Side-chain edits in a minibinder for a MerR family transcriptional regulator

Target, a MerR family transcriptional regulator from Paenibacillaceae: MLTVGEAAERLGITAYTLRYYEKIRLLPEPARRGPGKARLYSEEDLRFIRFLLSLKDTGMSLAHIAIFVKDGCLLDRAPSGNEDLTDAVTNRLDILQQHYTELEAQQAKLSEIMALTREKIEFYSDVLISRGEKFRGSGEQHLN

Starting minibinder, 82 residues: SEEEEILRELAEEARELLKEAGDGSYSEEELALMVEFFRDMIREMMEDGISKEEIERILASYIKEMDPELAEMIIAVGRAAQ

Predicted starting complex, target first:
Amino acid sequence: MLTVGEAAERLGITAYTLRYYEKIRLLPEPARRGPGKARLYSEEDLRFIRFLLSLKDTGMSLAHIAIFVKDGCLLDRAPSGNEDLTDAVTNRLDILQQHYTELEAQQAKLSEIMALTREKIEFYSDVLISRGEKFRGSGEQHLN
Amino acid sequence: SEEEEILRELAEEARELLKEAGDGSYSEEELALMVEFFRDMIREMMEDGISKEEIERILASYIKEMDPELAEMIIAVGRAAQ
């Protein structure tokens, strides 16, 4: 169990930023635990918060993120039918599927950049090898 | 009290920063809700012993970097609290 300061350090944000996000309901508040009902974060809480922050960092709208943070109101609504729960789950699924498609596009772009970067690494590596081989022989150079 | 005076000064500073960031786009109701949100944050930071100067820097950072979607969320939280 972690304090707000320890959790924020693990997440790579300030404690005030973590609290700010909780107050605007972008992130869930942790359960209060122990005698004094201290705000303590479990590893499961951190994994979920890290997921939400990753969605934010990869371009998901804040309105869509807030849908995932909205708690058991959907499960506690009366009357609660299977159809009402199905609609809520379907909406969340649609949001995730759409974002996953966007992530696939981002991954494709990153792969292209990695391939180009690798080509540059090989080019400059070959230049260095050719300079060494120039003292012993010759090599082919491509400069960019 | 001295703490209430500091809180009042910081809340007024937050209001001025919000007016500047919004460039006139926020209604008086929206401004009031946003100021009340930041007033609660200021109170918590003061309870944690954070200096007035550090609170000013934190407020400026959040308000100047706040995009319209974050502002909408703050306003929505304030309305739900009514």

The site was a mostly helical surface presenting target Tyr16 and Tyr20, hydrophobic Ile24, Leu26 and Leu62, and basic Arg19, Lys23 and Arg25. The binder met it mainly through helices 2, 3 and 4. All structures and binding effects described here were computed, not measured. Each trial was built on and compared with the best design so far, called the reference.

Variant p.Glu44Asp/p.Val77Arg was predicted to be a severely compromised binder, with no reliable bound arrangement. Binder Glu44 had formed salt bridges with target Arg19 and Lys23, and Val77 had rested against target Ile24. A shorter acid might reach less well, and arginine brought positive charge to an already basic surface. Neither edit was kept.

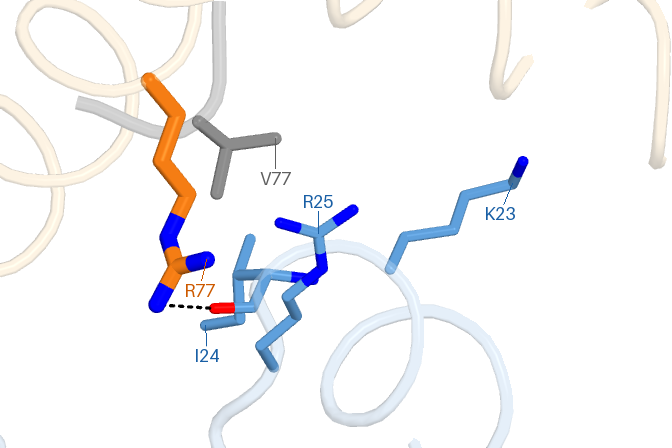
The p.Val77Arg edit near target Lys23, Ile24 and Arg25, with the old side chain gray, the new one orange and target residues blue. Each close-up shows one of several predicted models, with close polar atoms joined by dashes; the discussion ignores those that don't recur across predictions.

With p.Glu2Asp/p.Glu3Asp/p.Tyr62Leu, the binder was expected to bind more tightly. Binder positions 2 and 3 made no lasting target contact before or after. In helix 3, Leu62 gave up the tyrosine's hydrogen bonds to target Tyr16 and Thr17 but still lay against target Tyr20, while binder Asp40 gained a salt bridge to target Lys23. A smaller nonpolar side chain may have let the helices seat better. All three edits entered the reference.

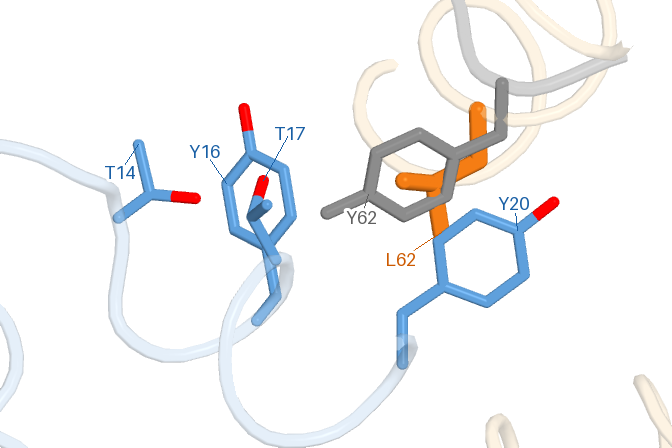
The p.Tyr62Leu edit with target Thr14, Tyr16, Thr17 and Tyr20.

For p.Ile58Ala/p.Ala80Glu, the predicted verdict was stabilizing for binding. Binder Ala58 retained contact with target Tyr16 despite its smaller size. At the end of helix 4, Glu80 formed a salt bridge with target Arg25, which alanine had only grazed. Charge pairing was a plausible contributor, although the edits were not tested separately. Both were carried forward.

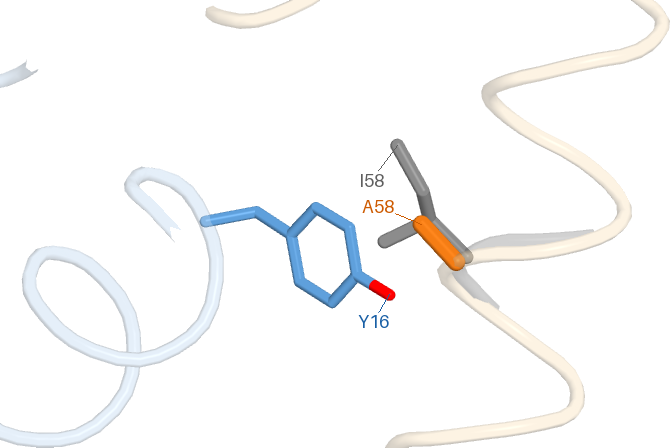
The p.Ile58Ala edit beside target Tyr16.

What happened with p.Ala58Glu/p.Glu65Trp was that predicted binding fell sharply. Binder Glu58 still touched target Tyr16, but set a charge against the ring where a methyl group had sufficed. Trp65 lost the glutamate's marginal contact with target Tyr21. Binder Asp48 gained a salt bridge to target Arg19 while Asp40 lost its own to Lys23, suggesting a shifted fit. The reference stood.

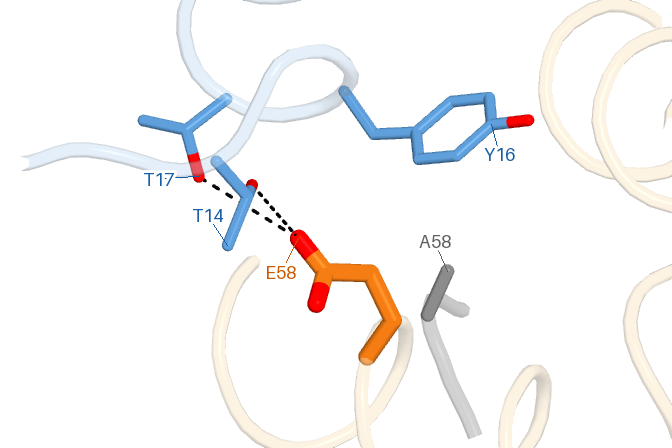
The p.Ala58Glu edit with target Thr14, Tyr16 and Thr17.

Variant p.Ile50Tyr/p.Ser61His/p.Leu70Glu was modelled as an improved binder. Binder His61 hydrogen-bonded to target Tyr16, which serine had scarcely reached. Glu70 preserved the leucine's contact with target Leu62 and added packing and a hydrogen bond to target Tyr20. Loop residue Tyr50 brushed target Ala15 and Tyr16, where isoleucine had by then lost steady contact, and binder Ile74 gained contact with target Ile24. Giving both target tyrosines polar partners may have helped. This variant became the reference.

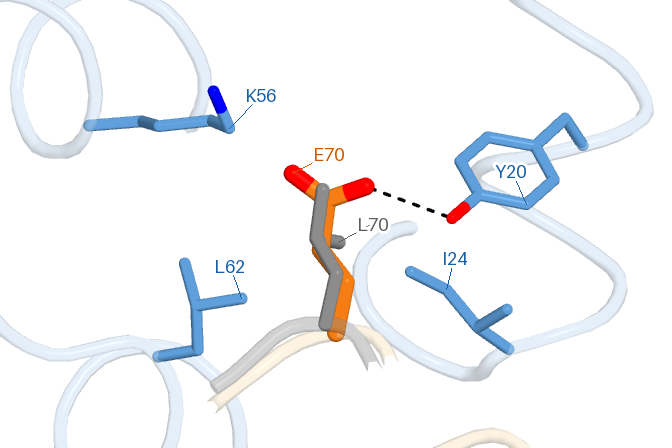
The p.Leu70Glu edit with target Tyr20, Ile24, Lys56 and Leu62.

With p.Phe37Met/p.His61Phe/p.Glu69Pro, the binder was expected to bind much less tightly. Binder Met37 reached target Tyr20 and Lys23 but, unlike phenylalanine, missed Ile24. Phe61 could not supply the hydrogen bond to target Tyr16. Pro69 still touched target Leu62, but lost the glutamate's hydrogen bond to that residue's backbone and its contact with target Ser61. The edits were dropped.

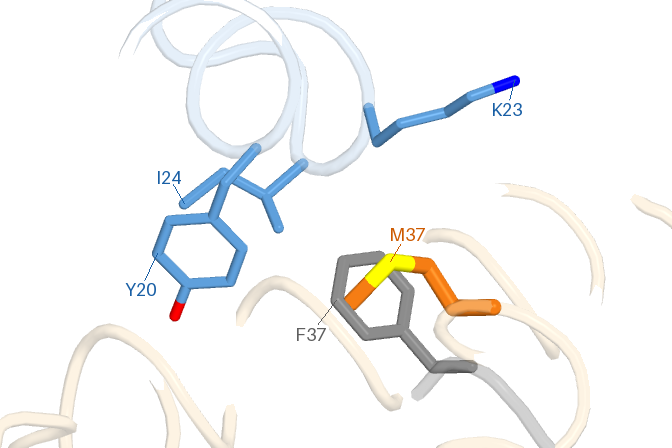
The p.Phe37Met edit with target Tyr20, Lys23 and Ile24.

For p.Met45Ser/p.Tyr50Ala/p.Glu70Asp, the computed verdict was strongly destabilizing for binding. Binder Ser45 offered target Tyr16 less nonpolar surface than methionine, and Ala50 lost its light contacts. Asp70 kept the hydrogen bond to target Tyr20 and paired with Lys56, but no longer packed against Tyr20 or Leu62. The binder's His61 hydrogen bond and Asp40 salt bridge also disappeared. Shortening three side chains probably left the interface underfilled, and none was retained.

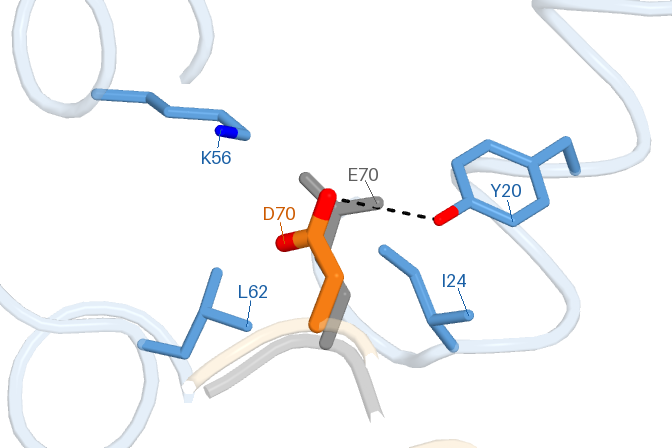
The p.Glu70Asp edit with target Tyr20, Ile24, Lys56 and Leu62.

Under p.Glu44Asp/p.Leu62Pro/p.Glu69Asp, predicted binding went down steeply. Binder Asp44 kept both salt bridges and added one to target Arg39. However, Pro62 touched only target Tyr16, where leucine had by now spanned Tyr16 and Tyr20, and proline may have distorted helix 3. Asp69 lost the hydrogen bond to the target backbone, and binder Met73 left target Leu26 and Leu62. The reference was unchanged.

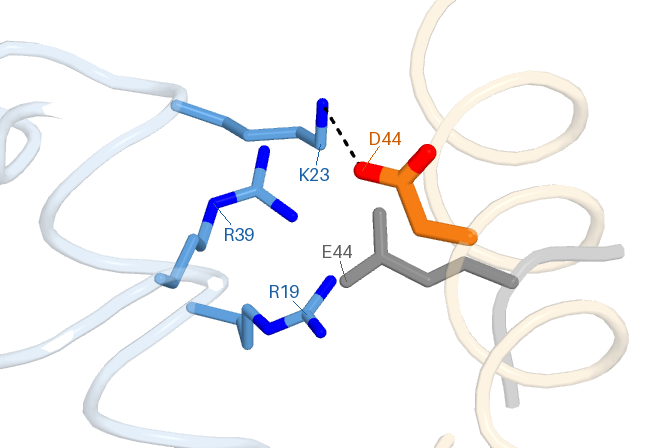
The p.Glu44Asp edit with target Arg19, Lys23 and Arg39.

Variant p.Glu5Arg/p.Glu70Gln/p.Ile74Val was predicted to bind about as well as the reference. Binder position 5 remained out of steady contact. Gln70 kept the hydrogen bond to target Tyr20 and the contact with target Leu62, suggesting that a charge was not essential there. Val74 only skimmed target Tyr20 and Ile24, against which isoleucine had packed. The edits were not adopted.

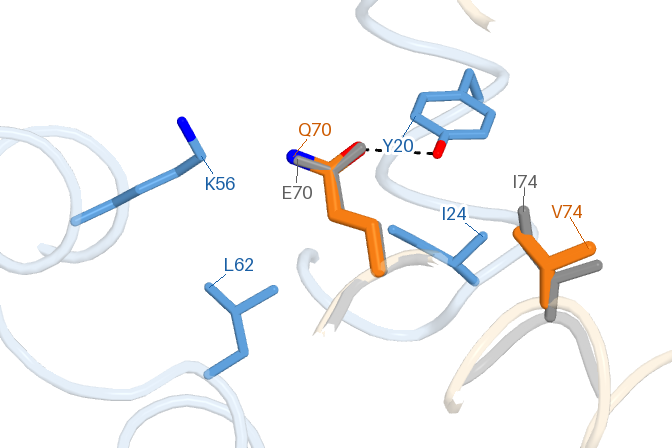
The p.Glu70Gln and p.Ile74Val edits with target Tyr20, Ile24, Lys56 and Leu62.

With p.Phe38Leu/p.Asp40Glu/p.Glu69Met, the binder was expected to bind less tightly. Binder Leu38 lost the phenylalanine's contact with target Tyr20, and Glu40 lost the salt bridge to target Lys23 despite keeping its charge. Met69 lay against target Leu62 and Ala63 without the backbone hydrogen bond. Similar chemistry apparently did not ensure similar geometry, and the variant was set aside.

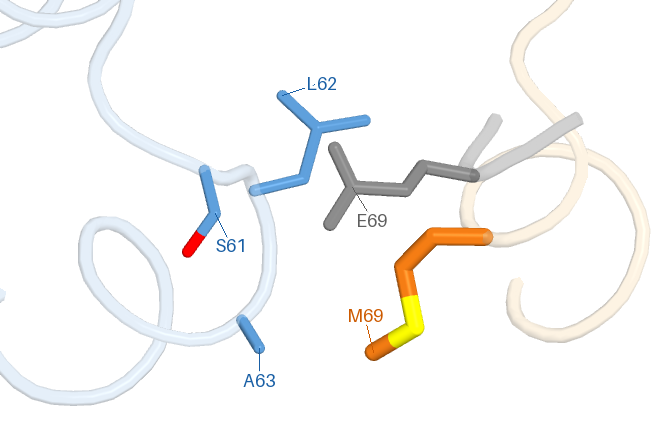
The p.Glu69Met edit with target Ser61, Leu62 and Ala63.

For p.Met41Lys/p.Leu62Met/p.Glu69Tyr, the predicted effect was strongly destabilizing, and no dependable complex emerged. Binder Met41 had sat centrally against target Tyr16, Tyr20 and Lys23, so lysine there risked both burying a charge and repelling Lys23. The other edits replaced the leucine spanning the target tyrosines and the glutamate bonded to the target backbone. All were discarded.

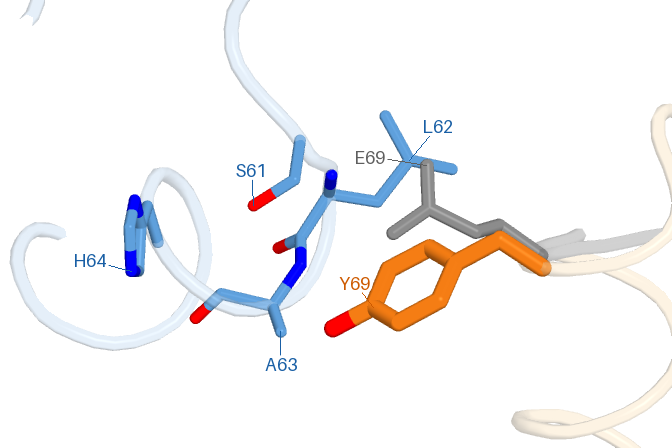
The p.Glu69Tyr edit, laid onto the earlier design's pose, with target Ser61, Leu62, Ala63 and His64.

What followed from p.Asp40Arg/p.Leu62Thr/p.Glu70Leu was a large fall in predicted binding. Binder Arg40 could not pair with target Lys23. Thr62 touched both target tyrosines and hydrogen-bonded to Tyr16, but binder His61 lost its own bond to that residue. Leu70 retained only target Leu62, and binder Phe38 also left target Tyr20, which may have left that ring poorly supported. The reference remained.

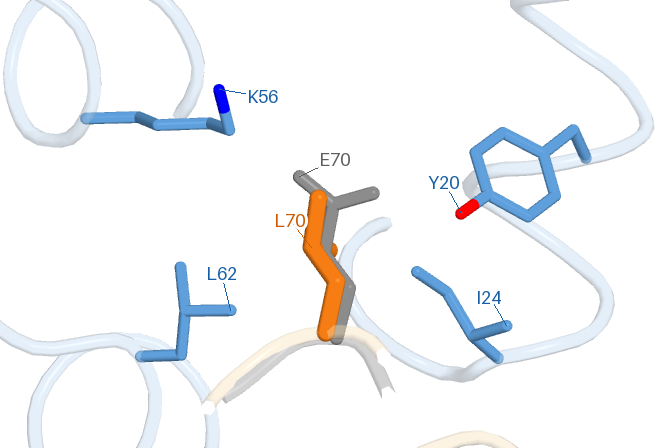
The p.Glu70Leu edit with target Tyr20, Ile24, Lys56 and Leu62.

Variant p.Phe38Ile/p.Glu69Asn/p.Glu80Leu was modelled as a much weaker binder. Binder Ile38 lost contact with target Tyr20, and the shorter Asn69 touched target Leu62 without bonding to its backbone. Leu80 merely grazed target Arg25, having no charge for a salt bridge. Each edit thus removed an interaction, and none was kept.

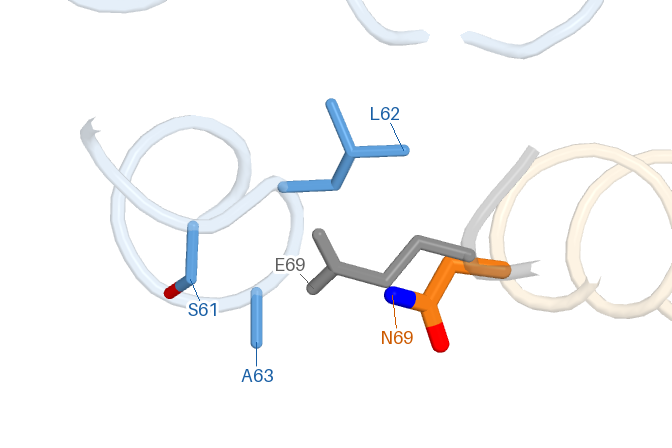
The p.Glu69Asn edit with target Ser61, Leu62 and Ala63.

With p.Tyr50Phe/p.Glu69Asp, the binder was expected to bind less tightly. Binder Phe50 lost the tyrosine's faint contacts. Asp69 kept the backbone hydrogen bond this time but left target Ser61. Although binder Glu70 gained a salt bridge to target Lys56, His61 lost its hydrogen bond and Met73 lost target Leu26 and Leu62, hinting that small edits had shifted the interface. Both were rejected.

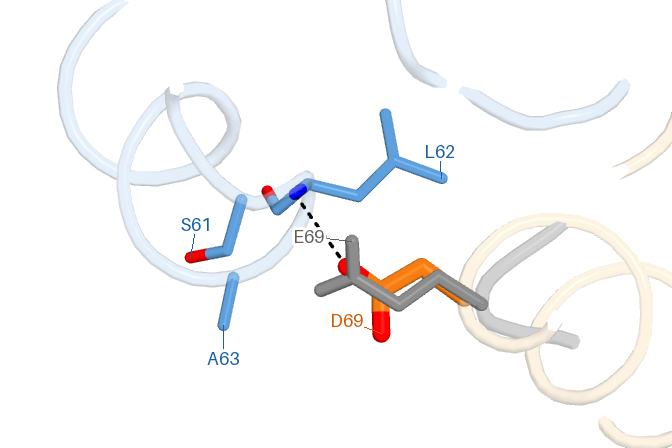
The p.Glu69Asp edit with target Ser61, Leu62 and Ala63.

For p.Asp40Phe/p.Ala58Thr/p.Glu69Tyr, the computed verdict was strongly destabilizing for binding. Binder Phe40 replaced the salt bridge to target Lys23 with packing, and Thr58 stayed against target Tyr16. Tyr69 spread across target Leu62, Ala63 and Ala66 but made no backbone hydrogen bond. The added bulk apparently did not repay the lost polar pairs or the displacement of binder Met73. The reference held.

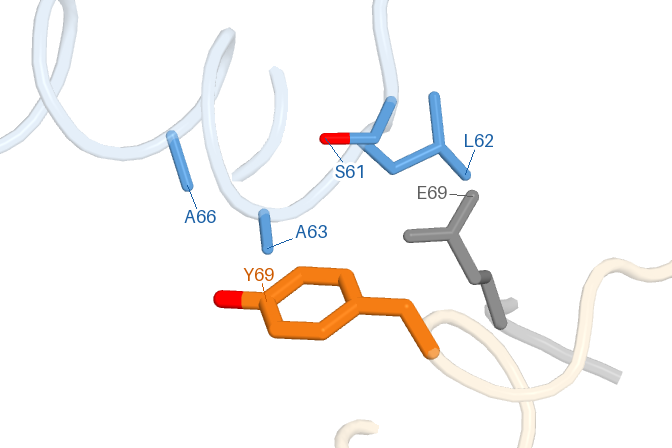
The p.Glu69Tyr edit with target Ser61, Leu62, Ala63 and Ala66.

Under p.Glu44Tyr/p.Glu70Ile, predicted binding went down. Binder Tyr44 leaned on target Arg19 in place of two salt bridges. Ile70 packed against target Tyr20, Ile24 and Leu62 but could not hydrogen-bond to Tyr20, while binder Ile74 lost target Ile24. Packing again seemed a poor substitute for polar pairing, and the edits were dropped.

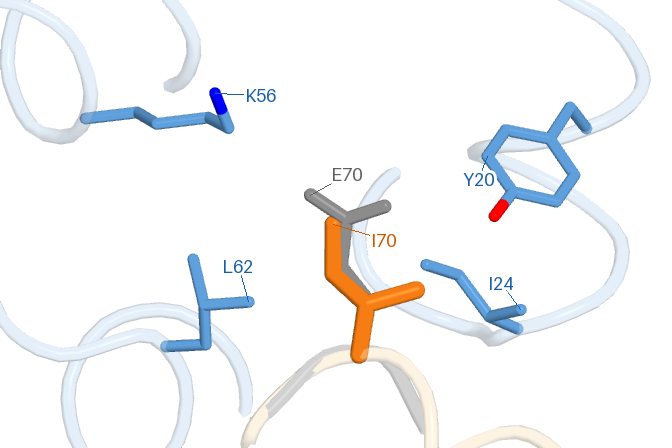
The p.Glu70Ile edit with target Tyr20, Ile24, Lys56 and Leu62.

Variant p.Phe37Trp/p.Glu70Trp was predicted to be a badly compromised binder, and its placement on the target was uncertain. Binder Phe37 and Glu70 had both adjoined target Tyr20, so two bulky indole rings may have overcrowded that region. Neither was retained.

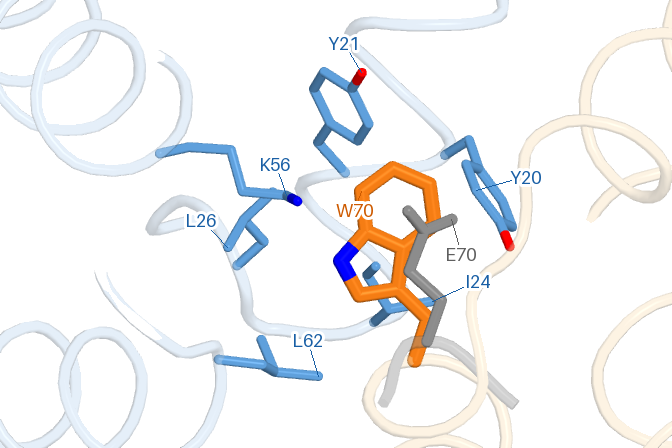
The p.Glu70Trp edit with target Tyr20, Tyr21, Ile24, Leu26, Lys56 and Leu62.

With p.Phe37Lys/p.Leu62Phe, the binder was expected to bind far less tightly, and no convincing pose was found. Binder Lys37 introduced positive charge where phenylalanine had covered target Tyr20, Lys23 and Ile24. Phe62 restored an aromatic ring where leucine may have fitted better. The reference was kept.

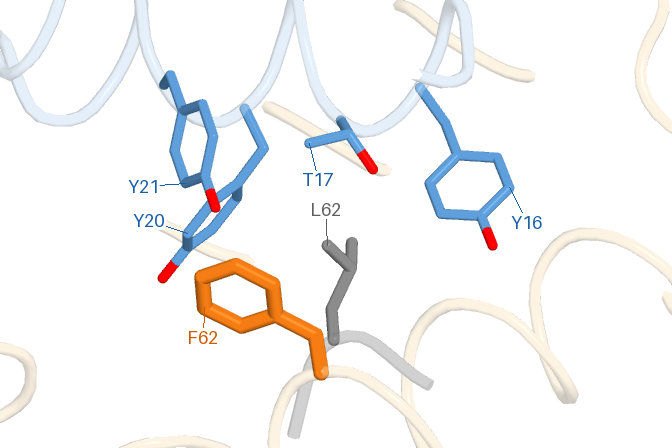
The p.Leu62Phe edit with target Tyr16, Thr17, Tyr20 and Tyr21.

For p.Met41Asp/p.Glu44Asn/p.Leu62Phe, the predicted verdict was strongly destabilizing, again without a trustworthy complex. Binder Asp41 put a short acid where methionine had covered both target tyrosines, Asn44 removed the charge facing target Arg19 and Lys23, and Phe62 added bulk. Any of these could have contributed, and all were discarded.

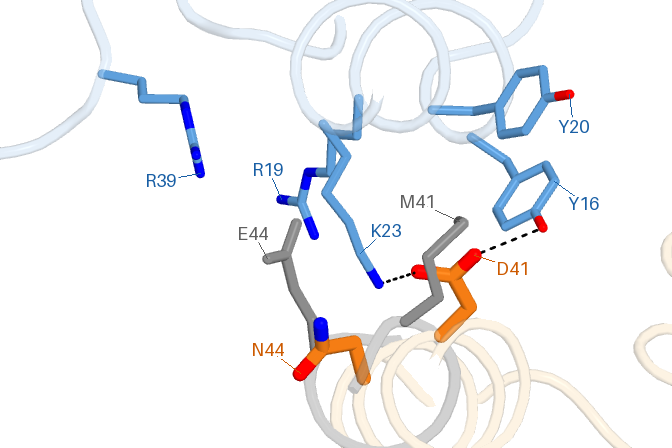
The p.Met41Asp and p.Glu44Asn edits with target Tyr16, Arg19, Tyr20, Lys23 and Arg39.

The best design came from the fifth trial and carried p.Glu2Asp/p.Glu3Asp/p.Ile50Tyr/p.Ile58Ala/p.Ser61His/p.Tyr62Leu/p.Leu70Glu/p.Ala80Glu. It was predicted to bind far better than the starting design, with a confidently modelled interface.

Final binder: SDDEEILRELAEEARELLKEAGDGSYSEEELALMVEFFRDMIREMMEDGYSKEEIERALAHLIKEMDPEEAEMIIAVGREAQ

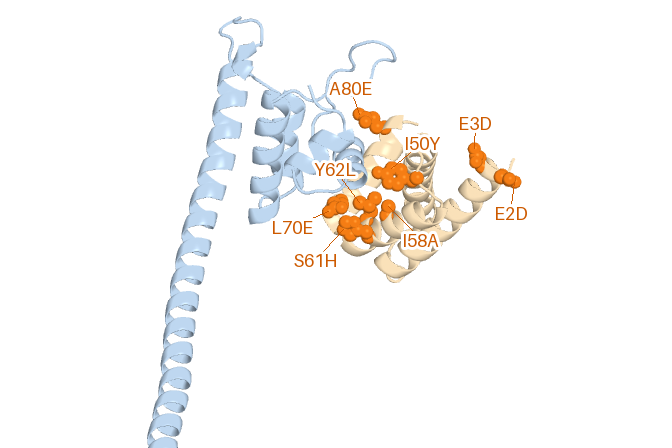
The whole final complex, with the target pale blue, the binder pale orange and side chains that differ from the start shown as orange spheres.

Because every trial combined edits, preferences at single positions remained inferences. The predictions favored a nonpolar core, with binder Phe37, Phe38, Met41, Met45, a small Ala58 and Leu62 around target Tyr16 and Tyr20, and binder Met73, Ile74 and Val77 over the patch around target Ile24. They also favored well-placed polar partners: binder His61 for target Tyr16, Glu70 or possibly glutamine for target Tyr20, and Glu69 for the backbone of target Leu62. Acids at binder positions 40, 44 and 80 matched target Lys23, Arg19 and Arg25. The predictions disfavored charged or oversized side chains in the nonpolar core, prolines in the interface helices, positive charge facing the basic target residues, and trading these polar pairs for extra packing.